Interviewer: The target is the sulfur carrier protein ThiS from Marinilabiliaceae: MVIIVNEEKKSVPDGLALSSLFGELGLQGPLKGIAIAINDQIVLQKKWESTVLQENDKVLIISATKGG

The starting binder is an antibody Fv: VH: EVHLLESGGNLVQPGGSLRLSCAASGFTSSYYFMSWVRQAPGKGLEWVSGVFWRVDLLDYADAVKGRFTITRDNSKNTLYLQMNSLRAEDTAIYYCAKHENHKYNWFIGSWGQGTLVTVSS VL: DIQMTQSPSSLSASVGDRVTITCQASQDIYNYLAWYQQKPGKAPELRIYDASNLHTGVPSRFSGSGSGTDFTFTISSLQPEDIATYYCQQQSILKSTFGPGTKVDIK

Co-folded model of the target and the binder:
């Protein structure tokens, strides 16, 4: 399926959980210091494992260094 | 080309209020991240507040929580900072800043010229 | 909260000298660090992002390195127009934390 990540189209497996997105994109970094929105709604990190991406979802990664 | 123009800086008494404005233009994406950063005379840069444009995510520095309110007006592409209960230590040049996305990270890429706020008796 | 420190607080060097500024984070920030140049009387300008990437239009004499907690900003051959204060910065979601700055002058 195709999703949009920070305004770029990405091909990902069907049924991909949000918690698996970074591995699928080949990214390394501090997952704890990240905010993610799907279709303009923030998804709390505790819900990433139970959130399944859909075709044409607009994913916004607000990646930053972890604060205290 | 990104353009940021601050206004509203003035001389005020302690306990007073000001509203700063930042007129913004030149963006090509609807996902913009903007901040207020201040610099006291002869001092370093201090983040004050930030907002992520479309997802209503906002935050404040501890020093200004409860006194300052960041807002935006998408129809005018304008960022505001309402400053109440002003103190002498709020004296600074206040910069409007726009963050850039670099793949999945965000850093300030553009700054306005700043507007001077002086809090003095 | 993450604390950022810089060394030295100020320096003077001759035109053509190699200048090195360091920045240290109180905890691991991977490569999520930026460097800003602020010339006297001007707003800051982004020079380096993601620890080592030059921002568009930045001269190649500027470079950055490091990851984790220790970062270095280098000017390979100091020029008169490089007189400025340099700040490192980490970004945690919306919160920006700046180092205290390093003032660079010419002898």
């Amino acid at each position: 399926m195709v999703i949009i990540v920070n305004e770029e189209k990405k091909s990902v497996p069907d049924g991909l959980a949000l918690s698996s997105l970074f591995g699928e994109l080949g990214l390394q970094g501090p997952l704890k210091g990240i905010a993610i929105a799907i279709n303009d709604q923030i998804v709390l990190q505790k819900k990433w494992e139970s959130t399944v991406l859909q075709e044409n979802d607009k994913v916004l990664i607000i990646s930053a260094t972890k604060g205290g | 080309e990104v353009h940021l123009l601050e206004s509203g800086g003035n001389l005020v008494q302690p306990g007073g209020s000001l509203r700063l404005s930042c007129a913004a233009s030149g963006f090509t994406s609807s996902y913009y991240f903007m901040s207020w950063v201040r610099q006291a005379p002869g001092k370093g840069l201090e983040w004050v507040s930030g907002v992520f444009w479309r997802v209503d995510l906002l935050d404040y520095a501890d020093a200004v929580k409860g006194r300052f309110t960041i807002t935006r007006d998408n129809s005018k592409n304008t960022l505001y900072l309402q400053m109440n209960s002003l103190r002498a230590e709020d004296t600074a040049i206040y910069y409007c800043a726009k963050h850039e996305n670099h793949k999945y990270n965000w850093f300030i890429g553009s700054w306005g010229q700043g507007t001077l706020v002086t809090v003095s008796s | 909260d993450i604390q950022m420190t810089q060394s030295p607080s100020s320096l003077s060097a001759s035109v053509g000298d190699r200048v090195t500024i360091t920045c240290q984070a109180s905890q691991d920030i991977y490569n999520y660090l930026a460097w800003y140049q602020q010339k006297p009387g001007k707003a800051p300008e982004l020079r380096i992002y993601d620890a080592s990437n030059l921002h568009t239009g930045v001269p190649s004499r500027f470079s950055g390195s490091g990851s984790g907690t220790d970062f270095t900003f280098t000017i390979s051959s100091l020029q008169p127009e490089d007189i400025a204060t340099y700040y490192c910065q980490q970004q945690s979601i919306l919160k920006s934390t700046f180092g205290p700055g390093t003032k660079v002058d010419i002898k």

Where do they meet?

Designer: On target strands bearing the hydrophobic A35, A37, L60, I61 and I62, bordered by loops carrying E7, D40 and S63 through G67. Binder residues are marked HC or LC for heavy or light chain, and each chain is numbered sequentially. All structures and outcomes here are computed, with no experiment behind them.

Interviewer: HC R54 forms a salt bridge with target D40, LC Y30 rests on P30, and LC Y32 on A64 and T65. Do HC R54Y, LC Y30I and LC Y32H make a better binder?

Designer: No, a far poorer one is predicted, with no reliable placement on the target. Losing a charge pair and two tyrosine contacts together may explain it.

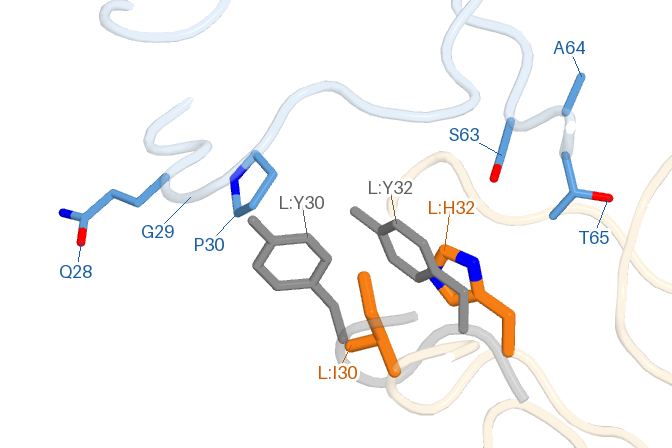
LC Y32H and Y30I, with old side chains gray and new ones orange, near target P30, A64 and T65 in blue. Here and below, any dashes link polar atoms that lie close in one sampled model; some don't hold up in repeat predictions, and the text doesn't count them.

Interviewer: HC Y31 lies against target E7, D40 and L60, hydrogen-bonding to D40. HC F52 covers L60 and I62, and HC N105 grazes S63. Do HC Y31R, F52L and N105F make the association less stable?

Designer: Yes, predicted stability falls, and the binding geometry is uncertain. Arginine might suit the nearby acids, but it and leucine probably cover L60 less well than two rings.

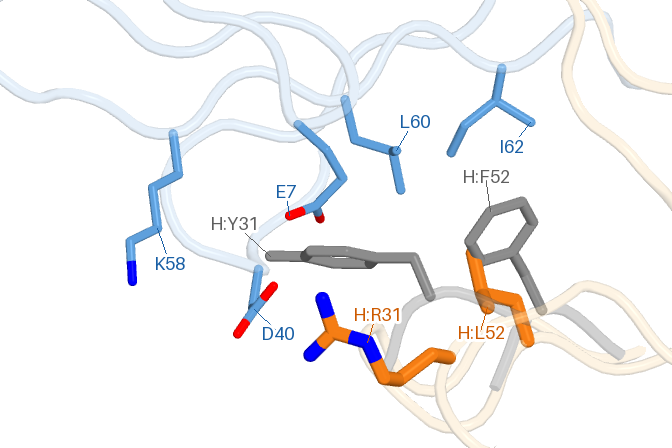
HC Y31R and F52L near target E7, D40, L60 and I62.

Interviewer: HC V55 nestles against target A37, D40 and I42, and HC N101 brushes N6. Are HC V55H and N101Y, with LC Y30F and Y32G, bad news for binding?

Designer: Yes, very bad news in the prediction, which finds no convincing fit. Histidine may crowd valine's niche, while glycine removes the ring against target A64 and T65.

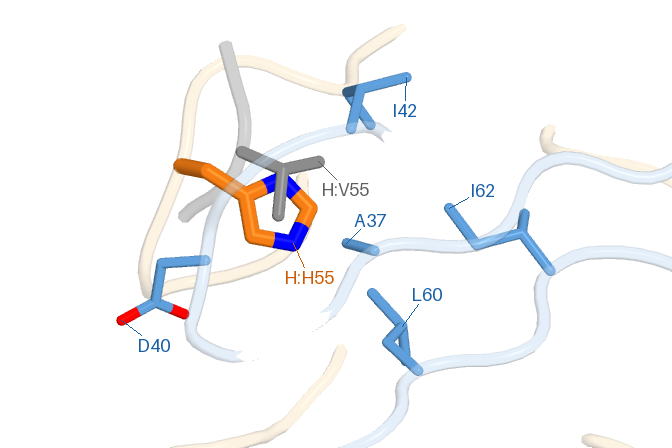
HC V55H near target A37, D40 and I42.

Interviewer: HC Y104 contacts target V5, N6, L25, L27 and I61 and pairs backbones with S63. LC I29 skims T65. Say whether HC R54Q, HC Y104K and LC I29W raise binding.

Designer: They don't; predicted binding drops sharply, leaving the new contacts unclear. Lysine plausibly pays for bringing a charge into a largely hydrophobic patch.

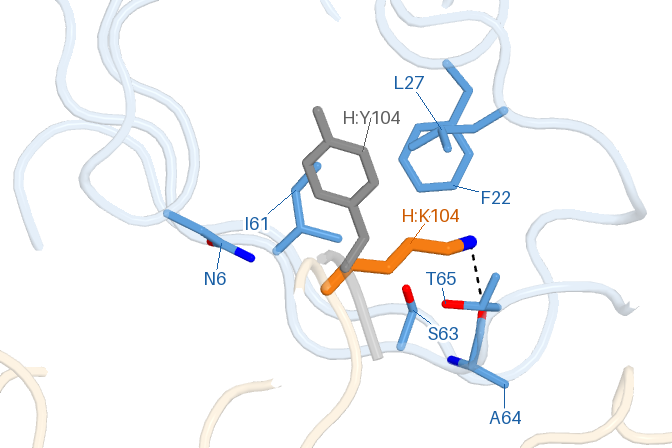
HC Y104K near target N6, L27 and I61.

Interviewer: HC S30 only just reaches target E7, and HC L57 sits loosely by A35, I42 and I62. After HC S30Y, L57F and Y104F, does the antibody bind more or less avidly?

Designer: More avidly, the prediction suggests, so this mutant becomes the working design. HC Y30 lies against target D40 and K58, hydrogen-bonding to D40 and, through its backbone, E7. HC F57 covers A35, I62 and A64, while HC F104 keeps N6, L27, I61 and the S63 bond. The added aromatic surface may outweigh the loss of HC R54's salt bridge, though no single substitution can be credited.

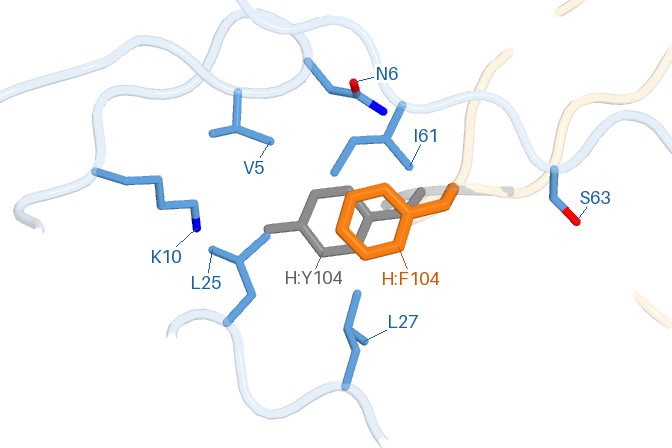
HC Y104F near target N6, L27, I61 and S63.

Interviewer: HC F52 still covers target L60 and I62, and LC I29 now grazes G67. Is a mutant with HC F52D, HC F104Y and LC I29L worse at binding than the working design?

Designer: Yes, it is predicted to be much worse, with no settled orientation. Tyrosine fits HC 104 in the starting design, so aspartate's charge against two hydrophobic residues is the likelier cause.

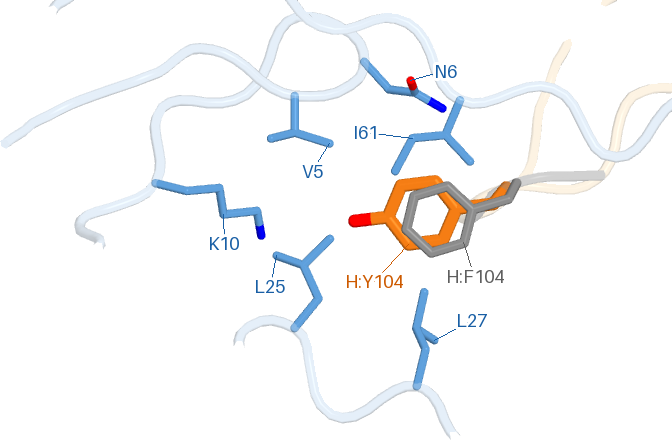
HC F104Y, overlaid on the working design's pose, near target N6, L25, L27 and I61.

Interviewer: HC Y31 hydrogen-bonds to target E7 and D40, LC S92 to the A64 backbone, and LC I93 leans on I62. Do HC Y31F and F52Y with LC S92N and I93N give a better binder?

Designer: No, the modelled binder is far poorer and cannot be placed with confidence. One hydroxyl disappears beside target D40 while polar groups arrive by I62, which probably suits neither spot.

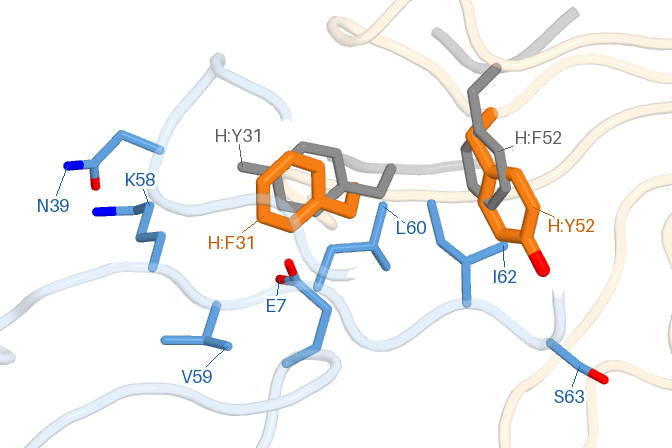
HC Y31F and F52Y near target E7, K58, L60 and I62.

Interviewer: HC R54 now hardly reaches target D40, while HC Y31 and F52 share L60. Do HC Y31W, F52W and R54N destabilize the association?

Designer: Yes, it is predicted to be less stable. Yet HC W31 hydrogen-bonds to target D40 and contacts E7, K58, V59 and L60, and HC W52 keeps L60 and I62. HC N54 stays marginal. These contacts don't readily explain the decline.

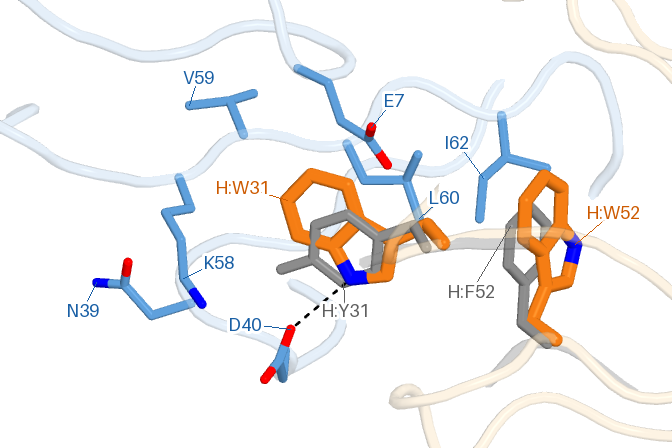
HC Y31W and F52W near target D40, K58, L60 and I62.

Interviewer: HC Y30 and Y31 both bond to target D40, and HC F104 sits against L27 and I61. Are HC Y30F, Y31K and F104L bad news?

Designer: Yes, predicted binding is far weaker, and no dependable arrangement emerges. Both hydroxyls near target D40 are gone, and leucine may underfill the space the ring occupies.

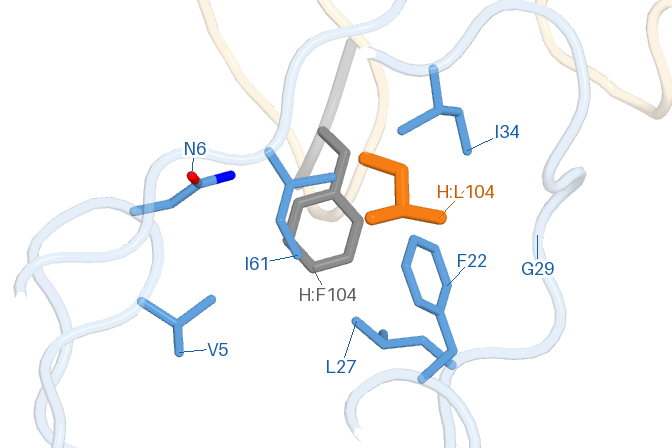
HC F104L near target N6, L27 and I61.

Interviewer: Take HC Y30H and N101L with LC I29Y and S92Y. HC Y30 holds target D40 and LC S92 holds A64; the other two make only glancing contact. Do these substitutions raise binding?

Designer: They don't; they lower it in the prediction. HC H30 keeps only its backbone bond to target E7, HC L101 meets N6, LC Y29 skims T65, and LC Y92 trades the A64 bond for contact with G33. The new packing apparently cannot repay the lost hydrogen bonds.

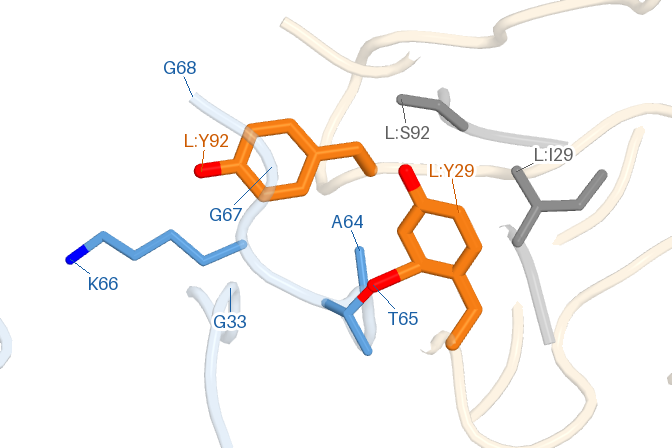
LC S92Y and I29Y near target G33, A64 and T65.

Interviewer: HC Y30, Y31 and F52 span target D40, L60 and I62, and HC D56 brushes I42. After HC Y30S, Y31A, F52P and D56Y, is binding more or less avid?

Designer: Much less avid, as modelled, with no trustworthy complex. Removing three rings probably strips away much of the interface, and proline may distort its loop.

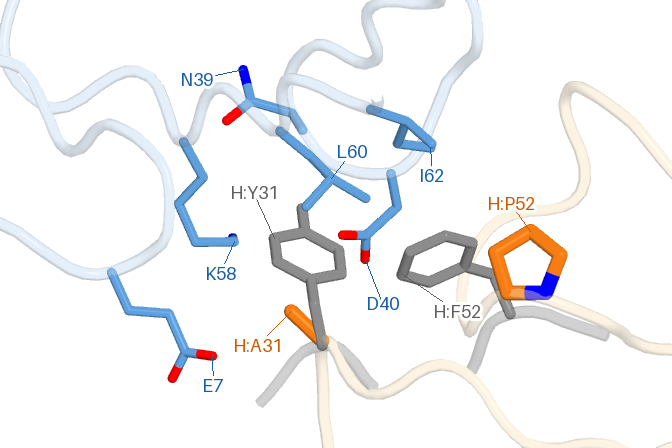
HC Y31A and F52P, overlaid on the working design's pose, near target D40, L60 and I62.

Interviewer: HC Y30S, F57L and F104Y restore the starting residues facing target D40, I62 and L27, and HC F33W changes one with no lasting contact. Is this mutant worse at binding?

Designer: Yes, it is predicted to be worse. HC S30 loses target D40, HC L57 keeps only I62, and HC W33 finds no steady partner. HC Y104 regains V5 and L25, and HC R54 its salt bridge, but that seems not to compensate. This supports the three earlier substitutions as a group.

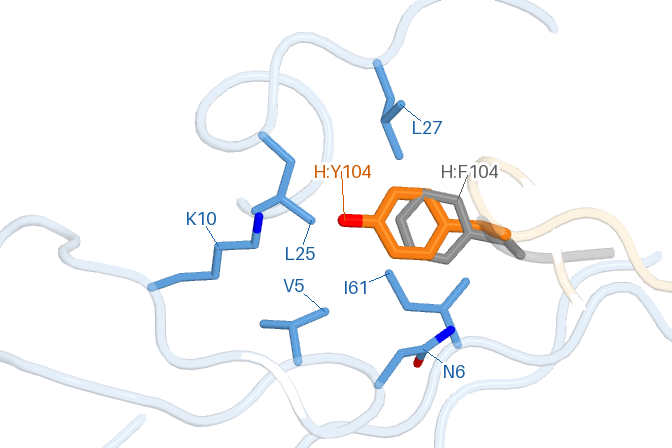
HC F104Y near target V5, L25, L27 and I61.

Interviewer: LC Y32 now only grazes target S63 and K66, and LC Q90 has no stable contact. Do LC Y32N and Q90E, with HC R54D and F104I, make a better binder?

Designer: No, a far poorer one is expected, and its position is unresolved. HC D54 may repel target D40, and branched isoleucine may fit poorly against L27 and I61.

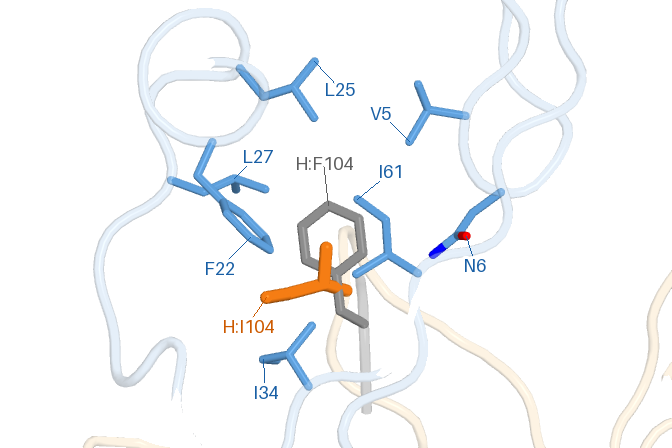
HC F104I near target N6, L27 and I61.

Interviewer: HC F52 and W106 both touch target L60, LC Y32 remains peripheral, and LC K95 has no steady partner. Do HC F52M and W106Y with LC Y32R and K95P make the association less stable?

Designer: No, it is predicted to become more stable, and this is the new working design. The antibody shifts on the target. LC R32 hydrogen-bonds to the backbones of target G33 and S63, HC M52 covers L60 and I62, and HC Y106 meets I62. HC F57 adds I42 and T65, HC Y30 loses some packing, and LC P95 makes no lasting contact. Arginine's reach toward backbone carbonyls and methionine's flexibility may both help, but their effects can't be separated.

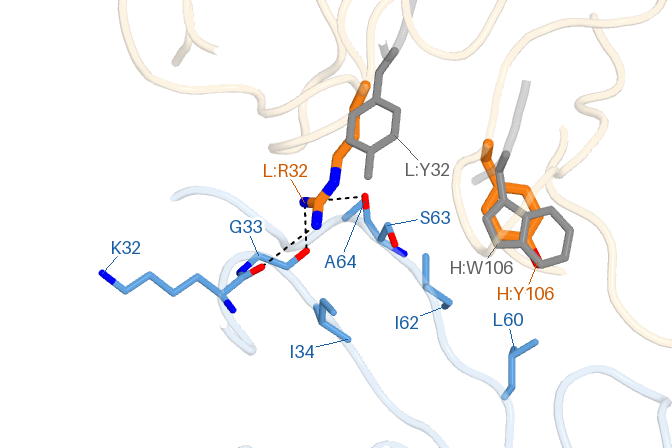
LC Y32R and HC W106Y near target G33, I62 and S63.

Interviewer: HC Y31 contacts target E7, D40 and L60, and LC R32 holds G33 and S63. HC R54 skims D40, and HC D59 skims K66 and G67. Are HC Y31G, R54Y and D59N with LC R32M bad news?

Designer: Yes, predicted binding suffers heavily, with no clear docking position. Glycine has no ring and methionine's side chain cannot donate hydrogen bonds, so two anchors probably go at once.

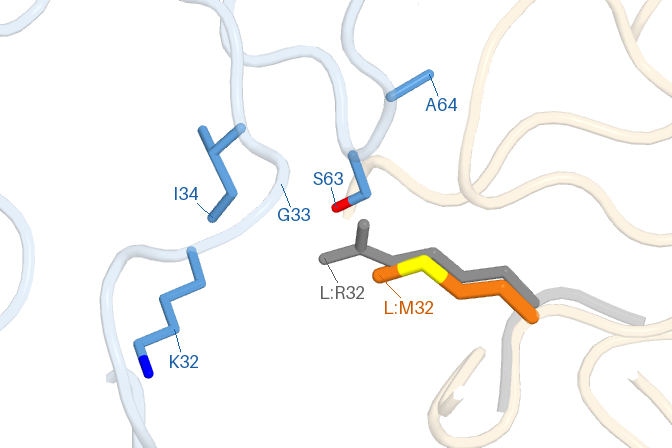
LC R32M, overlaid on the working design's pose, near target G33 and S63.

Interviewer: Which design comes out best?

Designer: The one carrying HC S30Y, F52M, L57F, Y104F and W106Y with LC Y32R and K95P. It is predicted to bind far better than the start, with moderate confidence in its interface: VH: EVHLLESGGNLVQPGGSLRLSCAASGFTSYYYFMSWVRQAPGKGLEWVSGVMWRVDFLDYADAVKGRFTITRDNSKNTLYLQMNSLRAEDTAIYYCAKHENHKFNYFIGSWGQGTLVTVSS VL: DIQMTQSPSSLSASVGDRVTITCQASQDIYNRLAWYQQKPGKAPELRIYDASNLHTGVPSRFSGSGSGTDFTFTISSLQPEDIATYYCQQQSILPSTFGPGTKVDIK

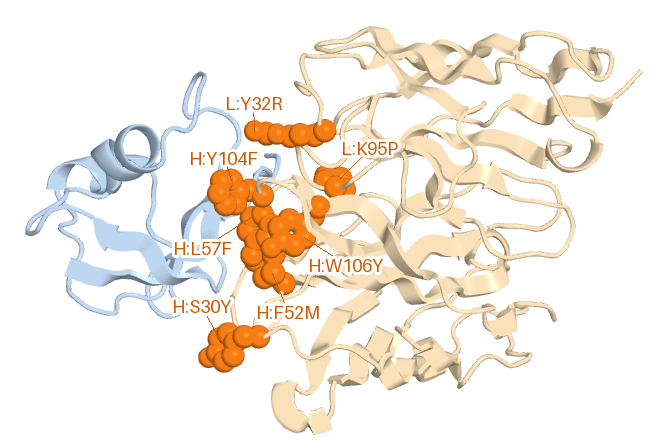
The final complex, with the target pale blue, the binder pale orange and side chains that differ from the start as orange spheres.

Interviewer: What does this target want from a binder?

Designer: The predictions favor hydrophobic cover over the strands, with hydrogen bonds around the rim. The cover comes from HC M52 and Y106 at the target's L60 and I62 patch, compact HC V55 by A37 and I42, aromatic HC F57 across A35 and I62, and HC F104 against L27 and I61. At the rim, they favor tyrosines at HC 30 and 31 for target D40, a long donor such as LC R32 for the G33 and S63 backbones, and backbone pairing of LC S92 and L94 along the target's tail.

Because the substitutions come in groups, the warnings are inferences. The predictions disfavor charge on the hydrophobic patches, an acid beside target D40, losing the ring at HC 104, and replacing HC Y31, even with a larger ring that touches more of the target.